The binder covers an exposed stretch of β-sheet on a NUDIX hydrolase from Actinomycetes. This surface offers a free strand edge, a face of mixed polar and hydrophobic side chains, and a largely nonpolar flank of loop and helix. The starting design, a 77-residue minibinder, pairs its first strand with the edge and lays its second helix across the face.

Target sequence: MASQHRETHGAAGVCLTHPGELVLISHEGDHWGLPAARPEGNEQPEETLVREILEEACALVTGYRLLGFSRSLCIEGHERGLVLVQSYWRAEVMVQPYEPRFEVRHRRLIPADPGSTFPLPRILAI

Starting binder: QRLRWLTEIYLGGRPVGRLVMSSSDDDDDDDYVEFDFDVEDLEELLEYLSDEEDDDPDSYLRKVDNIVAFIVLNNLQ

In silico complex, binder last:
């Protein structure tokens, strides 16, 4: 019998302020990442993007453009056959006062200058 | 137990990276990372990708998101 096809779709934002800061979020302050979510209801990817950036990063999207996507296939383990599709967007944002109302509890702004955005583990430490 | 993932990253309408991240019990030798651009901190990136503390789909996706962010920010010239 054929395996059940499973595929998820989400959107994530590379969120940049006007001065050139990258906006990162964290649930508990120990693992930092991009604002990202799966769609709710019948959302299009850009609607998911705008909602997640507002909810998780307390930021208003003033412009966006699609950068690309990733497609991850689980090839071994209990999730074998699961496909994760994530669209990635450059988002211009204006941050608001940080008032977390959801499970994400932390926001950080870091310089987006290429020379200052790595090393990844030190910035995005566990 | 551990999950193994085949990931392709597409930016600007073309593939720019491929990842095969293994949860092999023995070692990381089966892991494969290929990018179309120079990655100055490739060894550090591979170490980050090899972090096996959380082995669920959402944790993996967060790693991919951060890799994409790195690629994008290093190419925003």
């Amino acid at each position: 019998m054929a395996s059940q096809h499973r595929e998820t779709h989400g959107a994530a934002g590379v969120c940049l302020t006007h001065p050139g800061e990258l906006v990162l979020i964290s649930h508990e302050g120990d693992h930092w990442g991009l604002p990202a979510a799966r769609p709710e209801g019948n959302e299009q990817p850009e609607e998911t993007l705008v909602r997640e950036i507002l909810e998780e990063a307390c930021a208003l999207v003033t412009g966006y453009r699609l950068l690309g996507f990733s497609r991850s296939l689980c090839i071994e383990g209990h999730e074998r056959g699961l496909v994760l599709v994530q669209s990635y967007w450059r988002a211009e944002v204006m941050v608001q006062p940080y008032e977390p109302r959801f499970e994400v509890r932390h926001r950080r702004l870091i310089p987006a200058d290429p020379g200052s955005t790595f090393p990844l583990p030190r910035i995005l430490a566990i | 137990q551990r999950l193994r993932w085949l990931t392709e990253i597409y930016l600007g309408g073309r593939p720019v990276g491929r990842l095969v991240m293994s949860s092999s019990d023995d070692d990381d030798d089966d892991d494969y990372v290929e990018f179309d651009f120079d990655v100055e901190d490739l060894e550090e990136l591979l170490e980050y990708l090899s972090d096996e503390e959380d082995d669920d789909p959402d944790s993996y996706l967060r790693k991919v998101d951060n890799i994409v962010a790195f690629i994008v920010l290093n190419n925003l010239q």

All structures and binding changes described here are computed predictions, not experimental observations. Each candidate makes several replacements in the template, the best design so far.

## Candidate 1

The bottom line on p.Leu6Met/p.Glu44Phe/p.Phe70Leu is that predicted binding is about the same. Binder Met6 keeps the backbone pairing with target Leu73 and adds contact with target Ile75. On the flank, binder Phe44 trades the target's Pro119 for Pro121 and Ala125, while binder Leu70 retains target Leu120. These nonpolar exchanges may balance out, and the starting design remains the template.

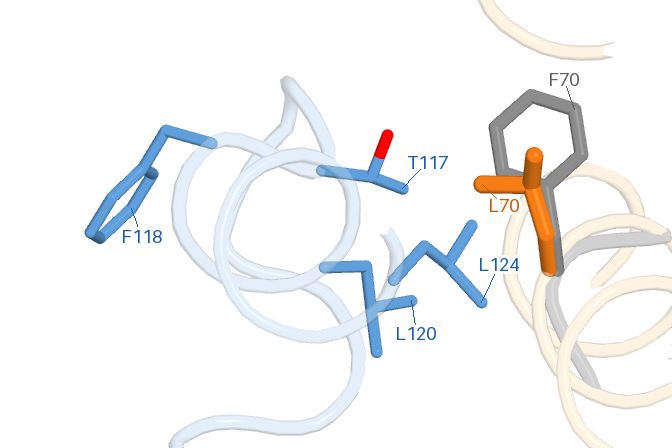
Replacement p.Phe70Leu, with the old side chain gray, the new one orange, and target Thr117, Phe118, Leu120 and Leu124 blue. Each close-up shows one of several predicted models, with close polar atoms joined by dashes; only those that persist from model to model count as bonds in the text.

## Candidate 2

When p.Glu44Tyr/p.Asp65Trp/p.Val72Met is introduced, the modelled complex is far weaker. Asp65, in the binder's second helix, hydrogen-bonds to target Gln86 and Tyr88; tryptophan keeps the packing but makes neither bond. Binder Met72 reaches more of the sheet than valine does, apparently without compensating.

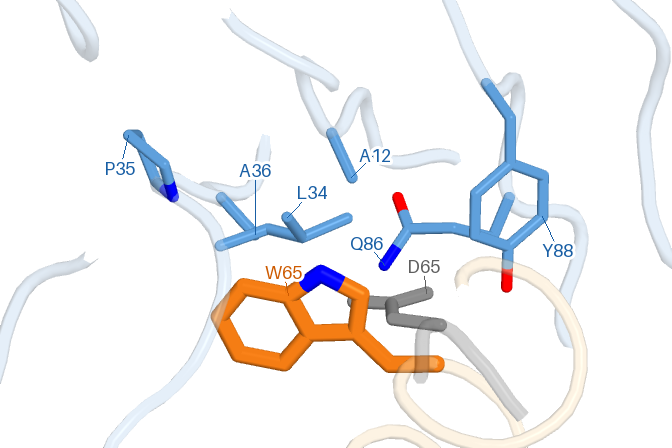
Replacement p.Asp65Trp beside target Leu34, Gln86 and Tyr88.

## Candidate 3

The computed verdict on p.Tyr48Gly/p.Leu61Ala/p.Ala69Lys is much worse binding. The three positions lose their respective target partners: Pro121, the Leu84 and Gln86 pair, and Leu34. The binder also shifts, plausibly because two large side chains vanish while a long, charged one replaces a snug methyl group.

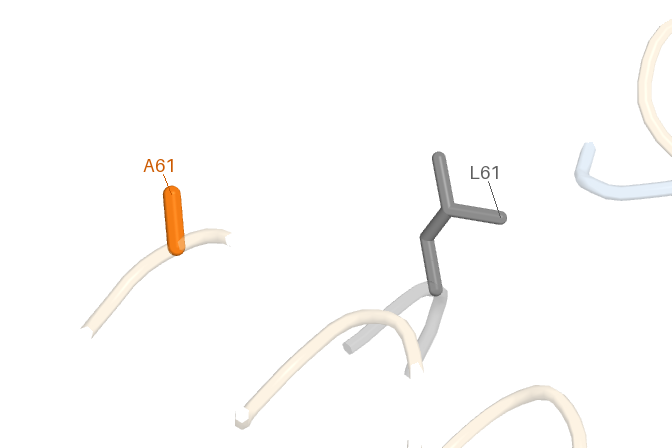
Replacement p.Leu61Ala, with the old binder laid onto the new pose.

## Candidate 4

In the model, p.Glu8Asp/p.Ile9Met/p.Ala69Asn strongly disfavors complex formation. The two strand replacements leave their contacts unchanged, and binder Asn69 still meets target Leu34. Yet the binder moves and loses packing on the flank, perhaps because asparagine is too large and polar for alanine's place.

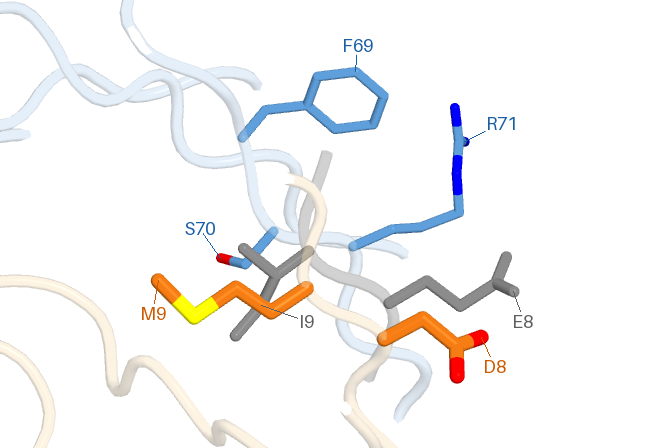
Replacements p.Glu8Asp/p.Ile9Met along target Phe69, Ser70 and Arg71.

## Candidate 5

The predicted change in binding for p.Leu11Lys/p.Asp41Ala/p.Asp51Glu/p.Glu53Asn is a large decrease. Binder Leu11 rests against target Leu67, whereas lysine only grazes it, and the adjacent backbone bond from binder Gly12 disappears. A charge here may loosen the end of the paired strand. Binder position 41 also loses target Phe118; positions 51 and 53 make no lasting contact.

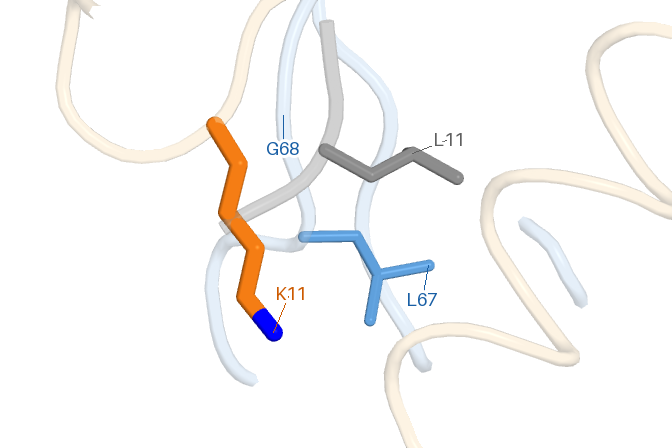
Replacement p.Leu11Lys beside target Leu67 and Gly68.

## Candidate 6

Relative to the template, p.Leu6Arg/p.Tyr10Phe/p.Leu61Gln/p.Asn75Phe is predicted to favor complex formation. Binder Gln61 gives up leucine's contact with target Leu84, stays against target Gln86, and gains a hydrogen bond to target Tyr88. An amide plausibly suits this polar patch, although its contribution is not isolated. Binder Arg6 and Phe10 preserve the strand pairing, the arginine also touching target Ile75, while binder Phe75 stays off the interface. This candidate becomes the template.

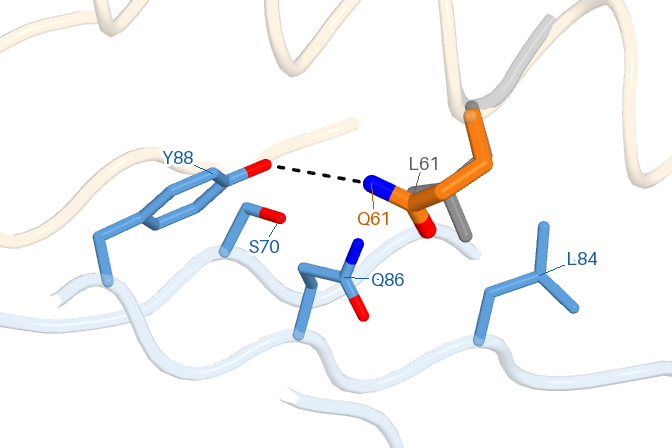
Replacement p.Leu61Gln among target Ser70, Leu84, Gln86 and Tyr88.

## Candidate 7

For p.Trp5Ala/p.Ser24Gly/p.Glu44Ala, the bottom line is improved predicted binding. Binder Gly24 gains a backbone hydrogen bond to target Glu76, perhaps because glycine lets its loop bend more freely. However, binder Ala5 surrenders tryptophan's broad contact with the sheet, and binder position 44 loses the template's salt bridge to target Arg122, so contacts explain the gain only in part. All three replacements pass into the template.

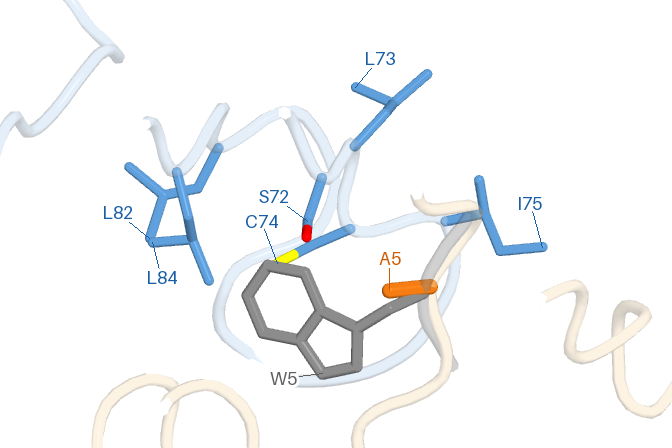
Replacement p.Trp5Ala near target Ser72, Leu73, Cys74, Leu82 and Leu84.

## Candidate 8

With p.Asp58Glu/p.Phe70Val/p.Gln77Lys introduced, the predicted complex is weaker. Binder Glu58 keeps aspartate's charge but loses the salt bridge to target Arg38, suggesting that length matters. The smaller Val70 of the binder exchanges target Pro119 for Leu124, and the terminal lysine remains peripheral.

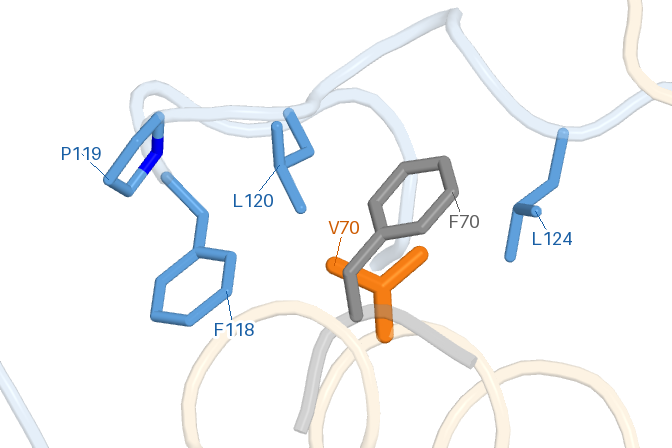
Replacement p.Phe70Val against target Phe118, Pro119, Leu120 and Leu124.

## Candidate 9

The verdict on p.Glu8Ala/p.Ser22Glu/p.Val64Ala/p.Asp65Gly is sharply worsened binding in the model. Glycine at binder position 65 removes the hydrogen bonds to target Gln86 and Tyr88, and may also destabilize the helix. Binder Ala8 retains its backbone bond to target Arg71, and the other two positions have little contact to lose.

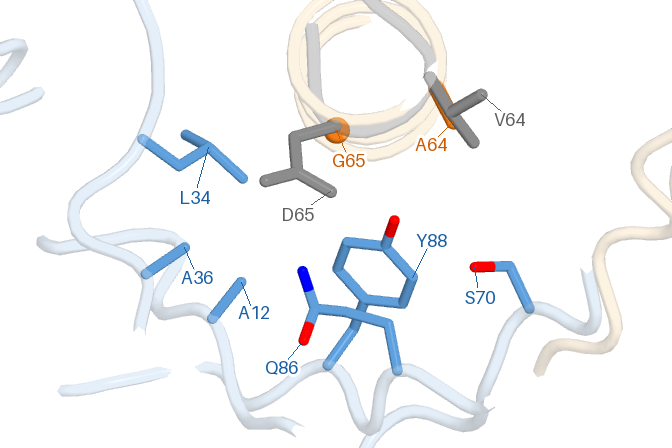
Replacements p.Val64Ala/p.Asp65Gly near target Leu34, Ser70, Gln86 and Tyr88.

## Candidate 10

The combination p.Gln1Asp/p.Glu8Arg/p.Asp65Asn/p.Leu73Pro is expected to disfavor complex formation heavily. Binder Asn65 keeps the hydrogen bonds but loses aspartate's packing, while binder Arg8 stays paired with the target strand. Proline removes binder Leu73's hydrophobic contact with target Val14 and Leu22 and, lacking a backbone NH, probably distorts the helix.

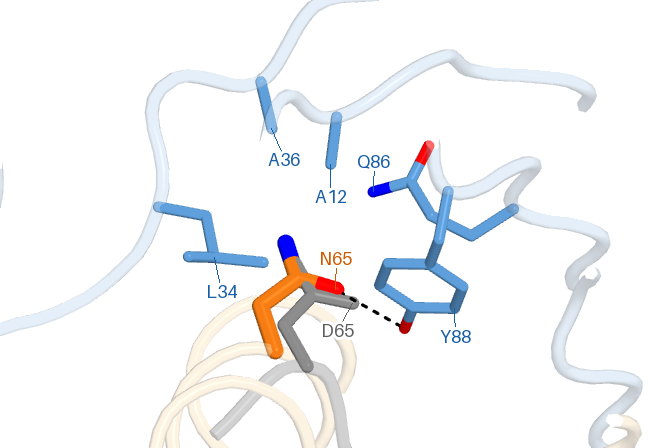
Replacement p.Asp65Asn facing target Leu34, Gln86 and Tyr88.

## Candidate 11

For p.Arg4Phe/p.Leu11Val/p.Asp65Gln/p.Val72Ala, the computed change in binding is a steep decrease. The binder cannot be placed reliably, so its new contacts are unknown. In the template, binder Leu11 and Val72 both touch target Leu67; shrinking them while altering binder Asp65 may weaken several supports at once.

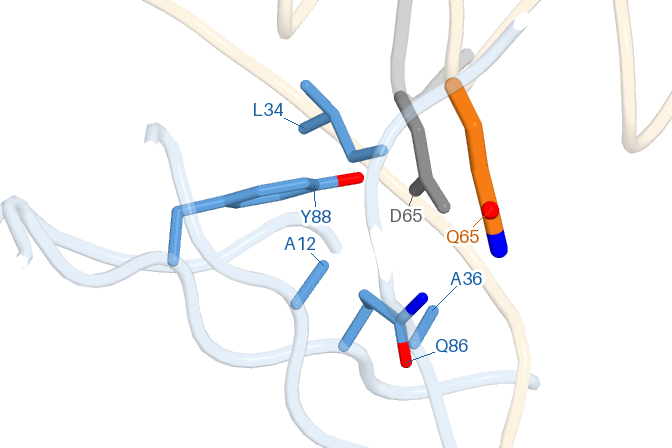
Replacement p.Asp65Gln, laid onto the earlier design's pose, near target Leu34, Gln86 and Tyr88.

## Candidate 12

Compared with the template, p.Gly24Val/p.Tyr60Phe/p.Gln61Ala/p.Asn74Arg seems to disfavor the modelled complex greatly. Binder Val24 loses the backbone bond to target Glu76, and binder Ala61 reaches neither Gln86 nor Tyr88 of the target. The other two positions are marginal to begin with, making these losses the likelier cause.

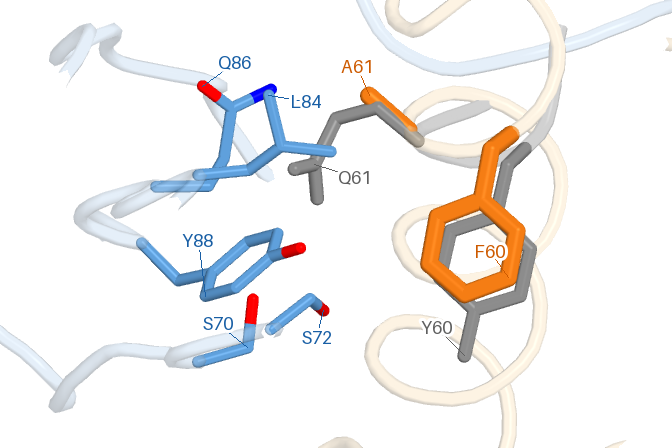
Replacements p.Tyr60Phe/p.Gln61Ala near target Ser72, Leu84, Gln86 and Tyr88.

## Candidate 13

The upshot of p.Ala5Trp/p.Asp65Asn/p.Asn66Gln is poorer predicted binding. Tryptophan regains its broad contact with the sheet, but binder Gly24 lets go of target Glu76. Both helix replacements keep their hydrogen bonds, although binder Asn65 packs less widely and lacks aspartate's charge. Extra bulk at position 5 apparently does not offset these changes.

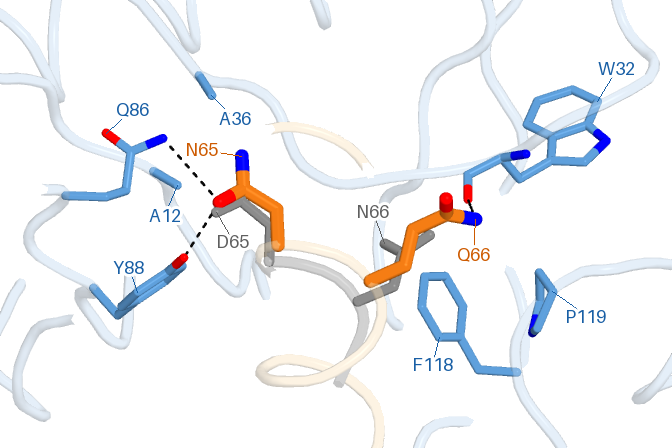
Replacements p.Asp65Asn/p.Asn66Gln beside target Trp32, Gln86 and Tyr88.

## Candidate 14

When p.Tyr48Val/p.Pro57Met/p.Asp65Arg/p.Ala69Asn is introduced, the computed complex is weaker. Binder Arg65 still bonds to target Gln86 but no longer to target Tyr88, and binder Val48 loses target Leu124. Binder Asn69 stays against target Leu34. Binder Met57 spreads onto target Ser72 and Cys74 and adds a backbone bond to target Glu79, which may soften the loss.

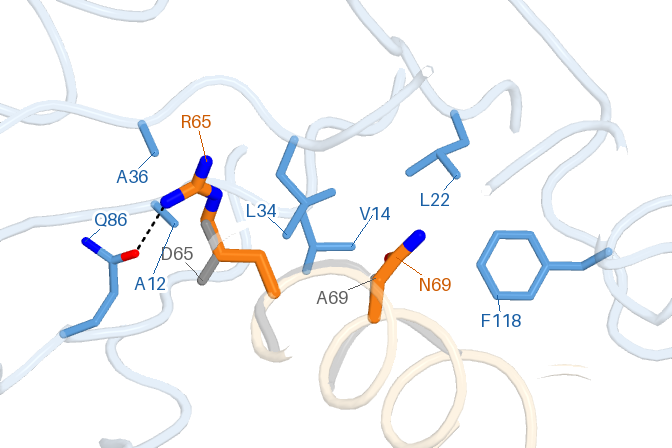
Replacements p.Asp65Arg/p.Ala69Asn among target Ala12, Leu34, Ala36 and Gln86.

## Candidate 15

The predicted verdict on p.Arg6Ile/p.Leu45Tyr/p.Phe70Trp is worsened binding. Binder Trp70 keeps target Leu120 but loses target Phe118 and Pro119, suggesting that the larger ring fits the flank poorly. Binder Ile6 and Tyr45 pick up target Ile75 and Pro119, respectively, without a net benefit.

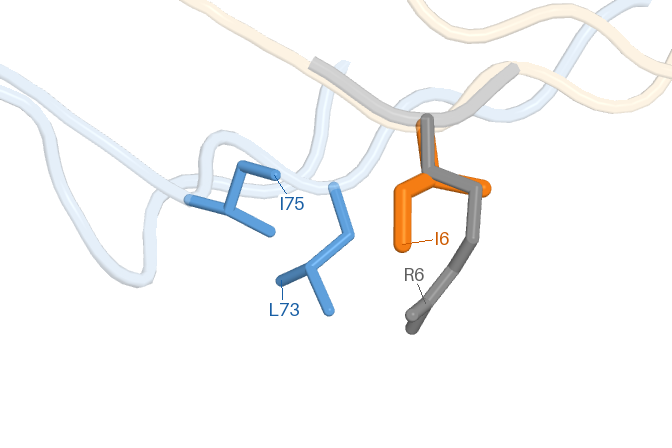
Replacement p.Arg6Ile beside target Leu73 and Ile75.

## Candidate 16

By prediction, p.Arg2His/p.Arg4Lys/p.Ala5Lys/p.Glu52Asp likely disfavors complex formation. Binder Lys4 preserves the strand pairing, and binder His2 and Lys5 settle against target Glu76 and Cys74, respectively. Meanwhile binder Leu3 loses that cysteine, binder Gly24 its hydrogen bond, and binder Pro57 its contact with target Glu79. The new contacts may displace more useful ones.

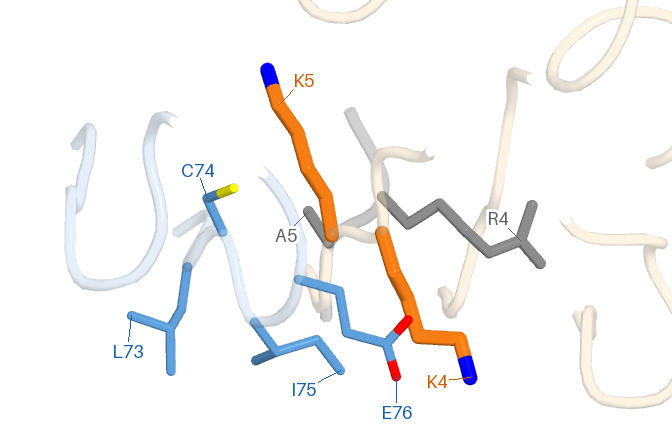
Replacements p.Arg4Lys/p.Ala5Lys along target Leu73, Cys74, Ile75 and Glu76.

## What the target asks of a binder

The best design overall is candidate 7, which carries p.Leu6Arg/p.Tyr10Phe/p.Leu61Gln/p.Asn75Phe together with p.Trp5Ala/p.Ser24Gly/p.Glu44Ala. It is predicted to bind better than the start, with a confidently modelled interface.

Final binder: QRLRARTEIFLGGRPVGRLVMSSGDDDDDDDYVEFDFDVEDLEALLEYLSDEEDDDPDSYQRKVDNIVAFIVLNFLQ

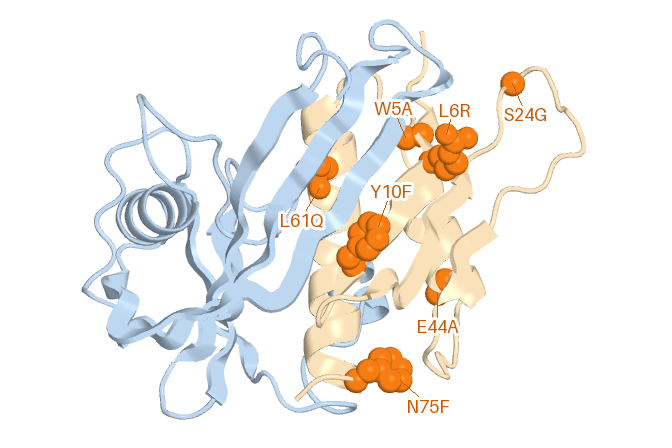
The final complex, with the target pale blue, the binder pale orange, and side chains that differ from the start as orange spheres.

Because replacements always come in groups, preferences at single positions are inferences. The predictions favor a binder whose residues 4 to 12 pair through the backbone with the target edge from Glu76 to Leu67. Along this edge they favor a small residue at binder position 5, leucine at 11, and glycine in the nearby loop at 24.

On the second helix, they favor binder Gln61 and Asp65 at the polar patch of target Gln86 and Tyr88, and binder Asp58 opposite target Arg38. Nonpolar side chains complete the fit: binder Ala69 on target Leu34, binder Phe70 (or possibly leucine) on the flank, binder Val72 on target Leu67, and binder Leu73 on target Val14 and Leu22.

In the binder, the predictions weigh against replacing Asp65, trimming position 61 to alanine, enlarging Ala69, placing a charge at 11, or putting proline at 73. They favor keeping the hydrogen bonds across the sheet over adding bulk at their expense.